Substitutions in a minibinder directed at Calidithermus AfsQ1

The target is the transcriptional regulatory protein AfsQ1 from Calidithermus.

Target sequence: MEIGQSHVAVVVTPSATVRALLEMVLEQEGFKAIFFSTPQEALNLLRESVPSLLILDEGLEPDAFSVSGRLKMIRRLREMPILILVSEHDDRTRVTAELSKVDHVIPKPFESRHLRSLLRSLLRSNSTQEATSR

Starting binder sequence: SAEIRRLKQELINLLEAIFAAETEADFLRKHFPGDGGAQARIKQLEGRIRALQRHYARVKRQLTRAEAQ

Here is the predicted structure of the unmutated complex.
Amino acid sequence: MEIGQSHVAVVVTPSATVRALLEMVLEQEGFKAIFFSTPQEALNLLRESVPSLLILDEGLEPDAFSVSGRLKMIRRLREMPILILVSEHDDRTRVTAELSKVDHVIPKPFESRHLRSLLRSLLRSNSTQEATSR
Amino acid sequence: SAEIRRLKQELINLLEAIFAAETEADFLRKHFPGDGGAQARIKQLEGRIRALQRHYARVKRQLTRAEAQ
């Protein structure tokens, strides 16, 4: 399926299992997924383009919340949704996410059906805004 | 096709099972280092992960063949 729908998702994770799962789930929801193992590799892409979605695994160096906070300071990236996959979804994580301007925090392990629902919501919002604005 | 959709769903199910087992093992490693019971459970989880990975590889080969047609 093309293709007038270029929804690119950039994913940064050191985990082969998370990468494989997200590749399948993102494809099912109409995203073209681009994977990196480090934030630096993703930053190279982000300097020249704005994906529809950025997904960060918390096991990154530098840490995913720090990366998110820095990206949100850049005007052209501020509206890009950022999702972080976390090991624990407690009060400390919620506060850190708020301070880092993270759009969504997803606890691990997640069920693919729940991630798919979130992805569809992101696409519906975008499609609805395009239709009404034009 | 229905076969390709079924194989893709089976791969997702296997990956979710691997993901859950890895997450439990990581939790035990982080929070219960040196605990004998936790170490025994981690070893059990590692065995389960290897079995699931073998199953995943078999299904992946089936999917590759189905897509080549």

All structures and binding changes described here are computational predictions, not experimental observations.

Design 1. The model suggests that L15A, I18V, F19H and E22K together leave affinity far lower than that of the starting binder. In the starting complex, all four positions lie on the binder's first helix: L15 rests against target A20 and L21, I18 and E22 meet target T17, and F19 lies among target V18, L21, K108, P109 and F110. The variant cannot be placed reliably, plausibly because it gives up nonpolar surface along with the hydrogen bond from E22 to T17.

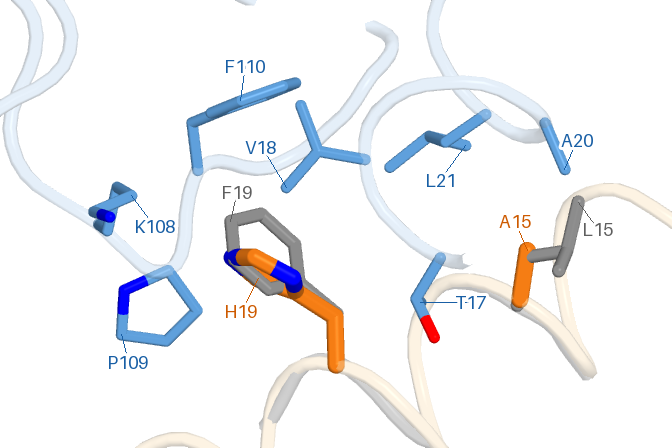
F19H and L15A are laid onto the starting pose near target A20, L21 and F110, with old side chains gray, new ones orange and target residues blue. These views use one predicted model apiece and draw its polar contacts as dashes; the discussion ignores those that don't recur across predictions.

Design 2. The L11D, E16F, I18W, A20L variant is predicted to bind much less avidly than the starting binder. Its position on the target is uncertain. Aspartate puts a charge where binder L11 touches the nonpolar target M24, and phenylalanine cannot reproduce the hydrogen bonds from binder E16 to target S112. The larger residues at 18 and 20 may add crowding.

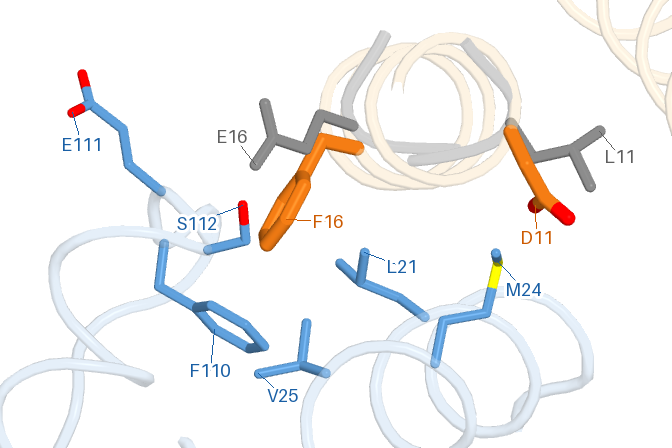
E16F and L11D are laid onto the starting pose beside target L21, M24 and S112.

Design 3. The model suggests that L15Y with F19S greatly loosens binding relative to the starting binder. No dependable binding mode emerges. Tyrosine may be too bulky for the site at target A20 and L21, while the small, polar serine probably leaves the patch around target F110 uncovered.

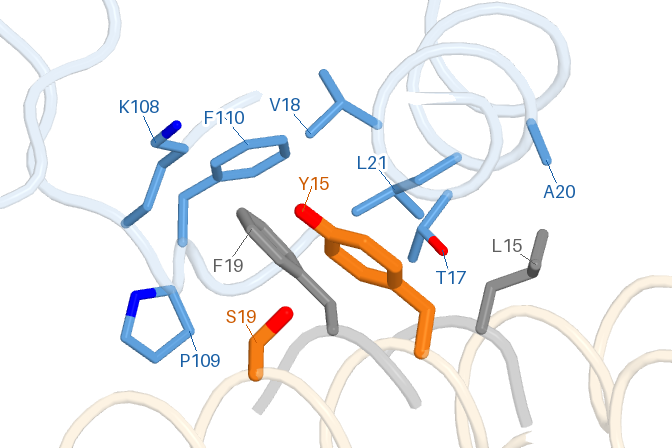
F19S and L15Y are shown with target A20, L21, K108 and F110.

Design 4. Once L15M and F19L are introduced, the protein is predicted to become a tighter binder, and both are carried forward. M15 keeps target A20 and L21 and also reaches T17 and M24. L19 retains target P109 and F110 and gains T17, but leaves V18, L21 and K108. Elsewhere, binder K30 forms a salt bridge with target E88 and binder E16 meets target E111, while binder K8 loses target M24. Both new residues are nonpolar, which presumably suits this surface.

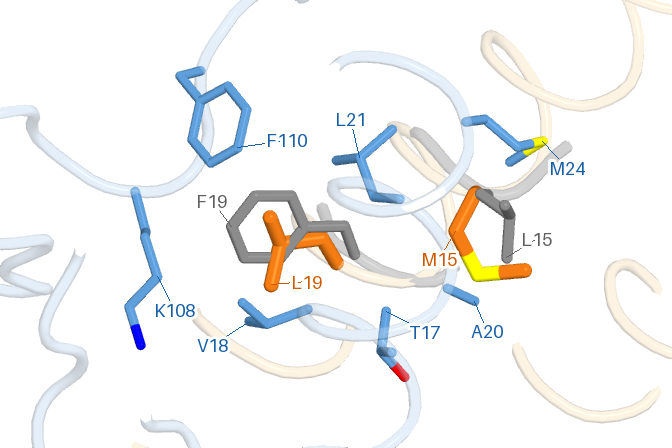
F19L and L15M are shown with target T17, A20, L21, M24 and F110.

Design 5. The model suggests that I18V with L19K leaves affinity far below that of the best design so far, design 4. The complex is not predicted with confidence. Valine only shortens the side chain facing target T17, so the likelier cause is lysine, which brings a charge to target P109 and F110, close to the positive K108.

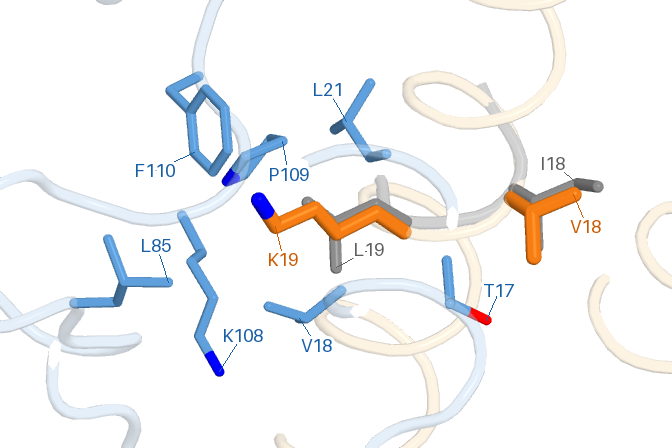
L19K and I18V are laid onto the pose of design 4 near target T17, K108, P109 and F110.

Design 6. The F27R, G37A variant is predicted to bind more avidly than design 4, and it becomes the best design so far. Binder F27 only grazes target E88, and neither R27 nor position 37, on the second helix, holds a persistent contact. The contacts therefore do not explain the gain. Alanine may stabilize the helix better than glycine, or arginine may offer a loose attraction to E88.

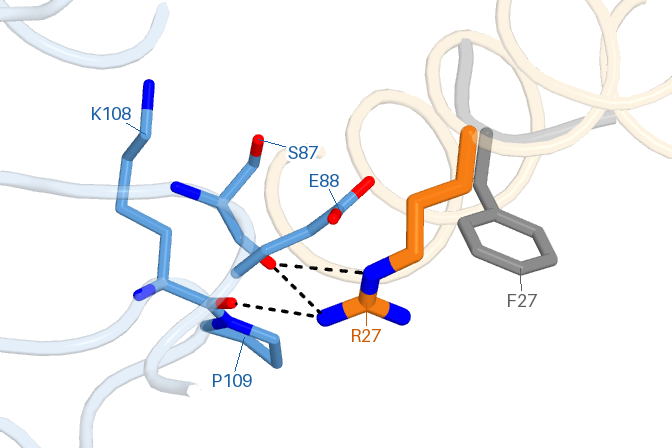
F27R is shown with target S87, E88, K108 and P109.

Design 7. The modeled complex suggests that M15L, R27L, Q62R and T64R together tighten binding relative to design 6, and all four are kept. L27 now lies against the target loop at S87 and E88. The restored L15 touches only target A20 and L21, binder K8 regains target M24, and binder L19 leaves target T17. Positions 62 and 64, on the second helix, make no lasting contact before or after. The new packing at 27 may contribute, but its effect is not isolated.

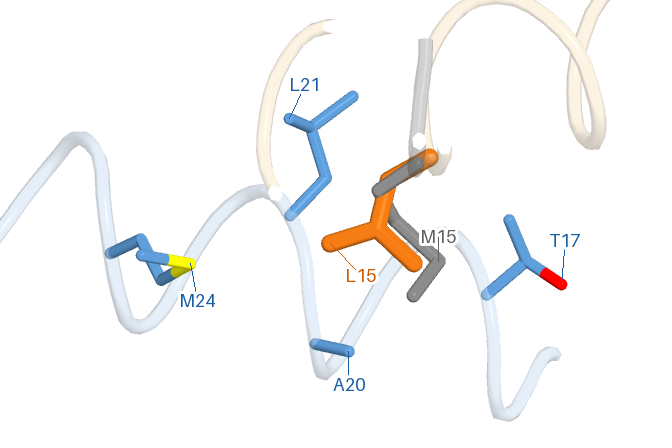
M15L is shown with target T17, A20, L21 and M24.

Design 8. Once E16S, L19I, E22A and L27F are introduced, the protein is predicted to be a much weaker binder than the best design so far, design 7. S16 trades target L21 and the hydrogen bonds to S112 for a bond to the F110 backbone, and A22 loses target T17. I19 shifts from target F110 toward T17, V18 and L21, F27 moves to target H89, and binder H31 no longer rests against target E88. Losing the polar anchors at S112 and T17 together is a plausible cause.

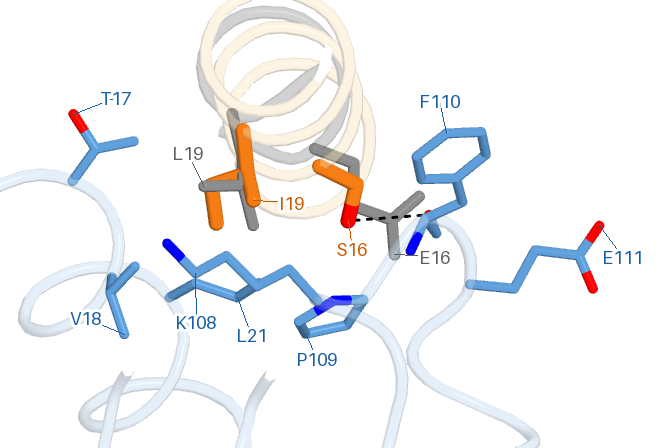
L19I and E16S are shown with target T17, V18, L21, K108 and F110.

Design 9. The model suggests that E16S, A20E, E22Q and L27I leave affinity lower than in design 7. S16 only brushes target L21 and P109 and does not bond to S112. Binder E20 still meets target P109, I27 keeps target E88 but not S87, and binder L19 gains target V18. Q22 preserves a hydrogen bond to target T17, which may be one reason the decline is milder than in design 8.

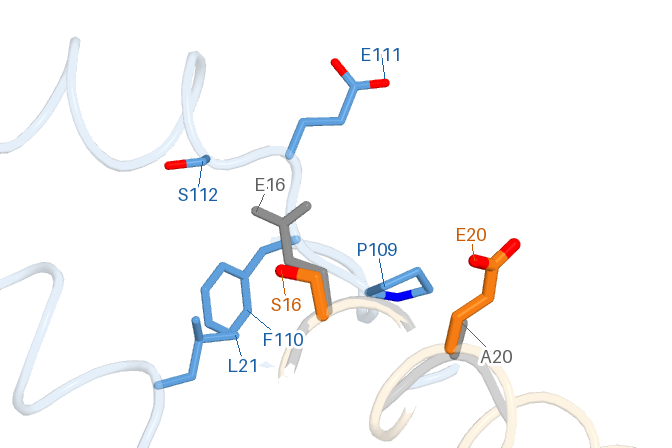
E16S and A20E are shown with target L21, P109 and S112.

Design 10. The L27F, R64H variant is expected to bind about as well as design 7, which is retained. F27 touches target E88 but not S87, and position 64 remains without a stable contact. The loop appears to tolerate either nonpolar residue, so L27F alone probably does not account for the decline in design 8.

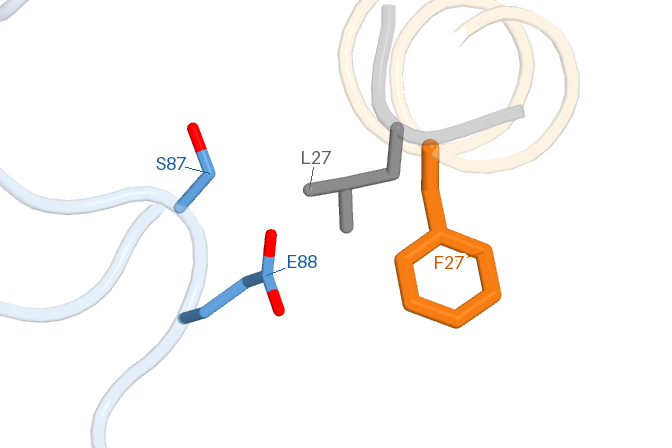
L27F is shown with target S87 and E88.

Design 11. The model suggests that K8M with L15E sharply loosens binding relative to design 7. The binder has no well-defined placement. Methionine could in principle replace the lysine's hydrocarbon contact with target M24. Glutamate at 15 is the stronger suspect, since burying a carboxylate against target A20 and L21 would strip it of water without supplying a polar partner.

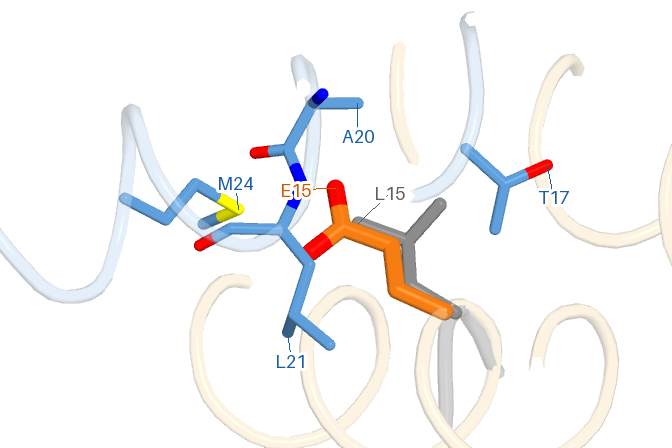
L15E is laid onto the pose of design 7 near target T17, A20, L21 and M24.

Design 12. Once I12L and K30E are introduced, the protein is predicted to be neither a tighter nor a weaker binder than design 7, and neither substitution is kept. L12 contacts target M24 as isoleucine does. At binder position 30, the salt bridge to target E88 gives way to a pair of nearby negative charges. That this carries no evident cost suggests the bridge contributes little, perhaps because it is exposed to water.

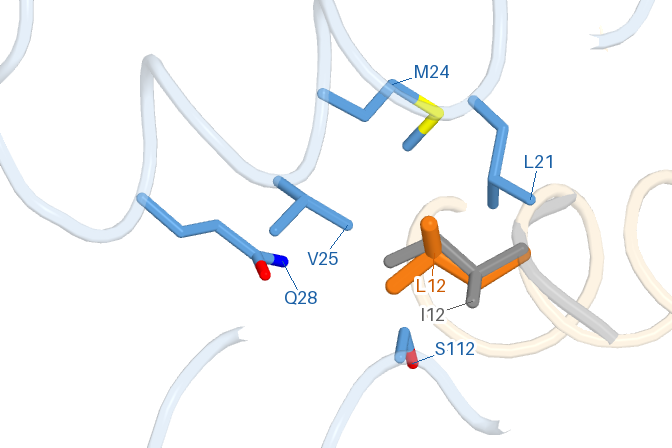
I12L is shown with target L21, M24, V25 and Q28.

Design 13. The model suggests that E16I with E22F leaves affinity lower than in design 7. I16 keeps target L21 but cannot hydrogen bond to S112 through its side chain, and F22 makes only glancing contact with target T17. Binder L19 gains target V18. The added nonpolar surface does not seem to repay the lost bonds to these hydroxyl-bearing target residues.

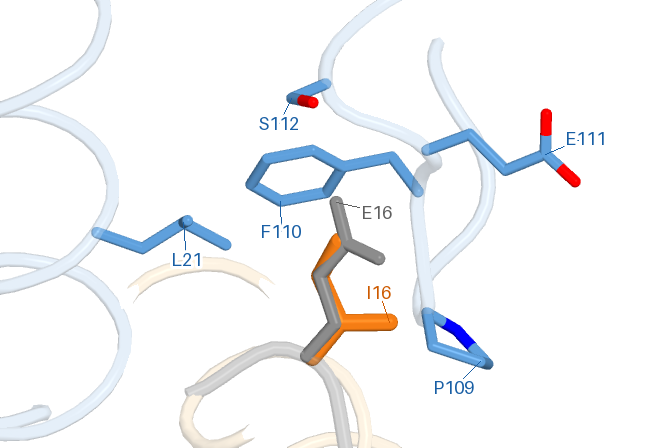
E16I is shown with target L21, F110, E111 and S112.

Design 14. The L11M, I18M variant is predicted to bind about as well as design 7, which remains the best design so far. M11 maintains the contact with target M24, whereas M18 scarcely reaches target T17. A flexible nonpolar residue appears acceptable at both positions, and close packing from 18 may be dispensable.

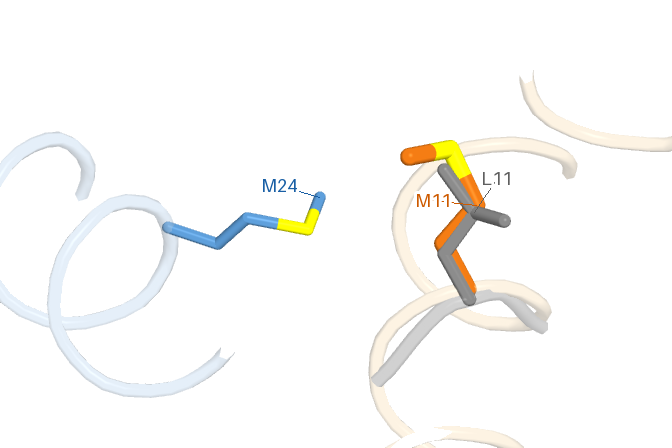
L11M is shown with target M24.

Design 15. The modeled complex suggests that K8M, I12V, I18L and L19F together greatly loosen binding relative to design 7. M8 and V12 still touch target M24, and L18 only skims target T17. F19 adds target V18, L21 and P109 to the K108 and F110 contacts of leucine. Farther along the helix, however, binder T23 leaves target S87, and binder L27 and H31 lose their packing against target E88. The larger ring may hold this end of the helix off the loop, although the other substitutions could share the blame.

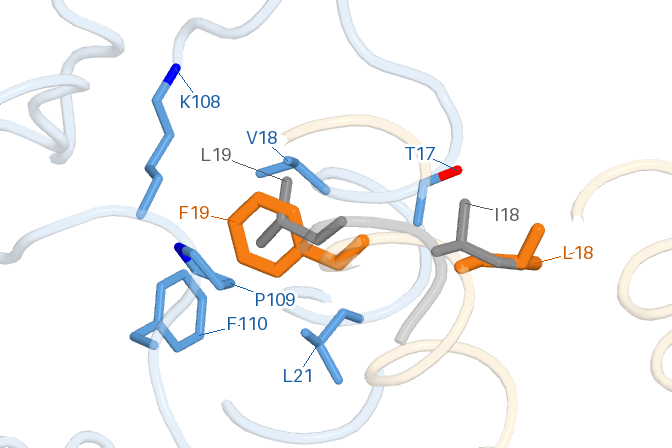
L19F and I18L are shown with target T17, V18, L21, K108, P109 and F110.

Design 16. Once L11F, L15Y, E16P and L27M are introduced, the protein is expected to be a far weaker binder than design 7. The model finds no reliable arrangement for the complex. Proline removes the side chain that bonds to target S112 and probably distorts the binding helix. Tyrosine at 15, also present in design 3, may again crowd target A20 and L21.

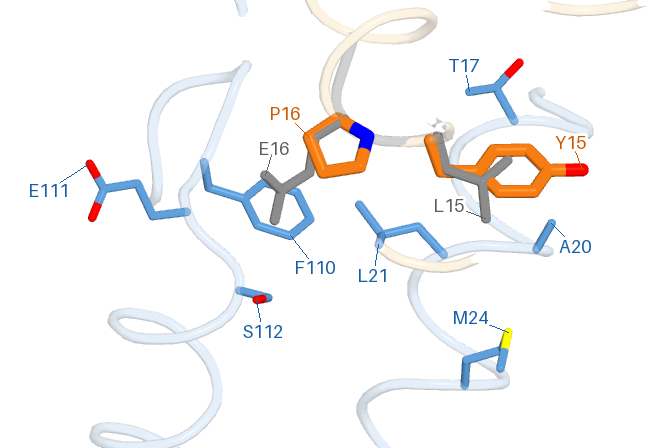
L15Y and E16P are shown with target A20, L21, M24 and S112.

Design 17. The model suggests that L11F, E16K, I18A and E22R leave affinity far lower than in design 7. F11 keeps target M24 and K16 keeps target L21, but the hydrogen bonds to S112 disappear. A18 hardly meets target T17, and R22 has no consistent partner. Reversing both glutamate charges probably removes the polar anchors, and K16 may also be disfavored near target K108.

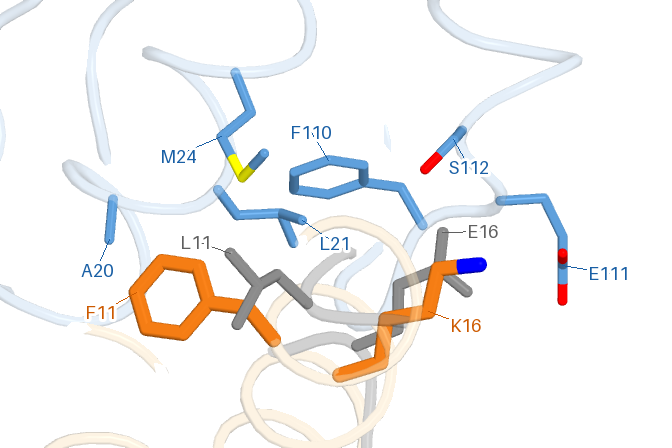
E16K and L11F are shown with target L21, M24, E111 and S112.

Design 18. The K8Q, A20F variant is predicted to bind less avidly than design 7. Binder Q8 still touches target M24 and binder F20 still touches target P109, so the contacts offer no clear explanation. A large ring may fit poorly where alanine sits close to the target loop, but the loss of the lysine could also matter.

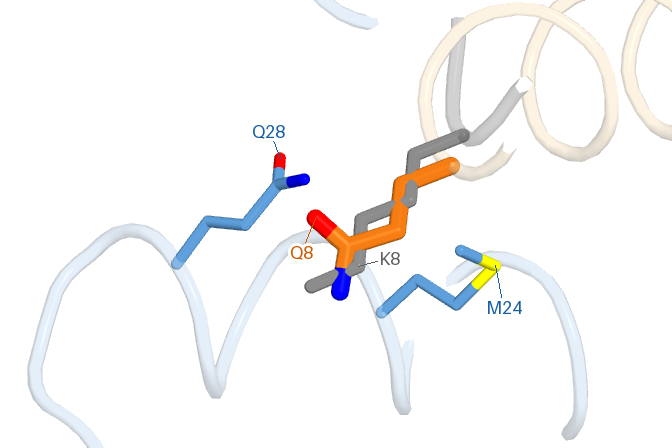
K8Q is shown with target M24 and Q28.

Design 7 is the best overall and is predicted to bind far more tightly than the starting binder, with a confidently modeled interface. Its net substitutions are F19L, F27L, G37A, Q62R and T64R.

Final binder sequence: SAEIRRLKQELINLLEAILAAETEADLLRKHFPGDGAAQARIKQLEGRIRALQRHYARVKRRLRRAEAQ

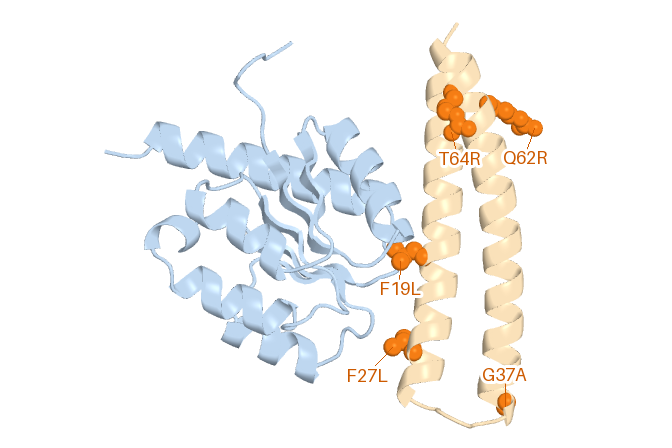
The final complex is shown with the target pale blue, the binder pale orange and side chains that differ from the start as orange spheres.

The predictions favor a single binder helix that presents medium-sized nonpolar side chains to the target. Binder positions 11 and 12 cover target M24, position 15 takes leucine or methionine against target A20 and L21, and position 19 does best with leucine beside target K108 and F110. Glutamates at 16 and 22 supply hydrogen bonds to target S112 and T17, and every design that replaces either is predicted to bind more weakly. The same holds for binder K8 and A20, although no substitution is tested alone.

At the target's S87 and E88 loop, the predictions favor keeping binder T23, H31 and a nonpolar residue at 27 in contact, while the charge at 30 appears to matter little. They disfavor charged or small polar residues in the nonpolar patch at 11, 15 and 19, tyrosine at 15, proline within the helix, and added bulk that covers more of one patch while contact with the loop is lost.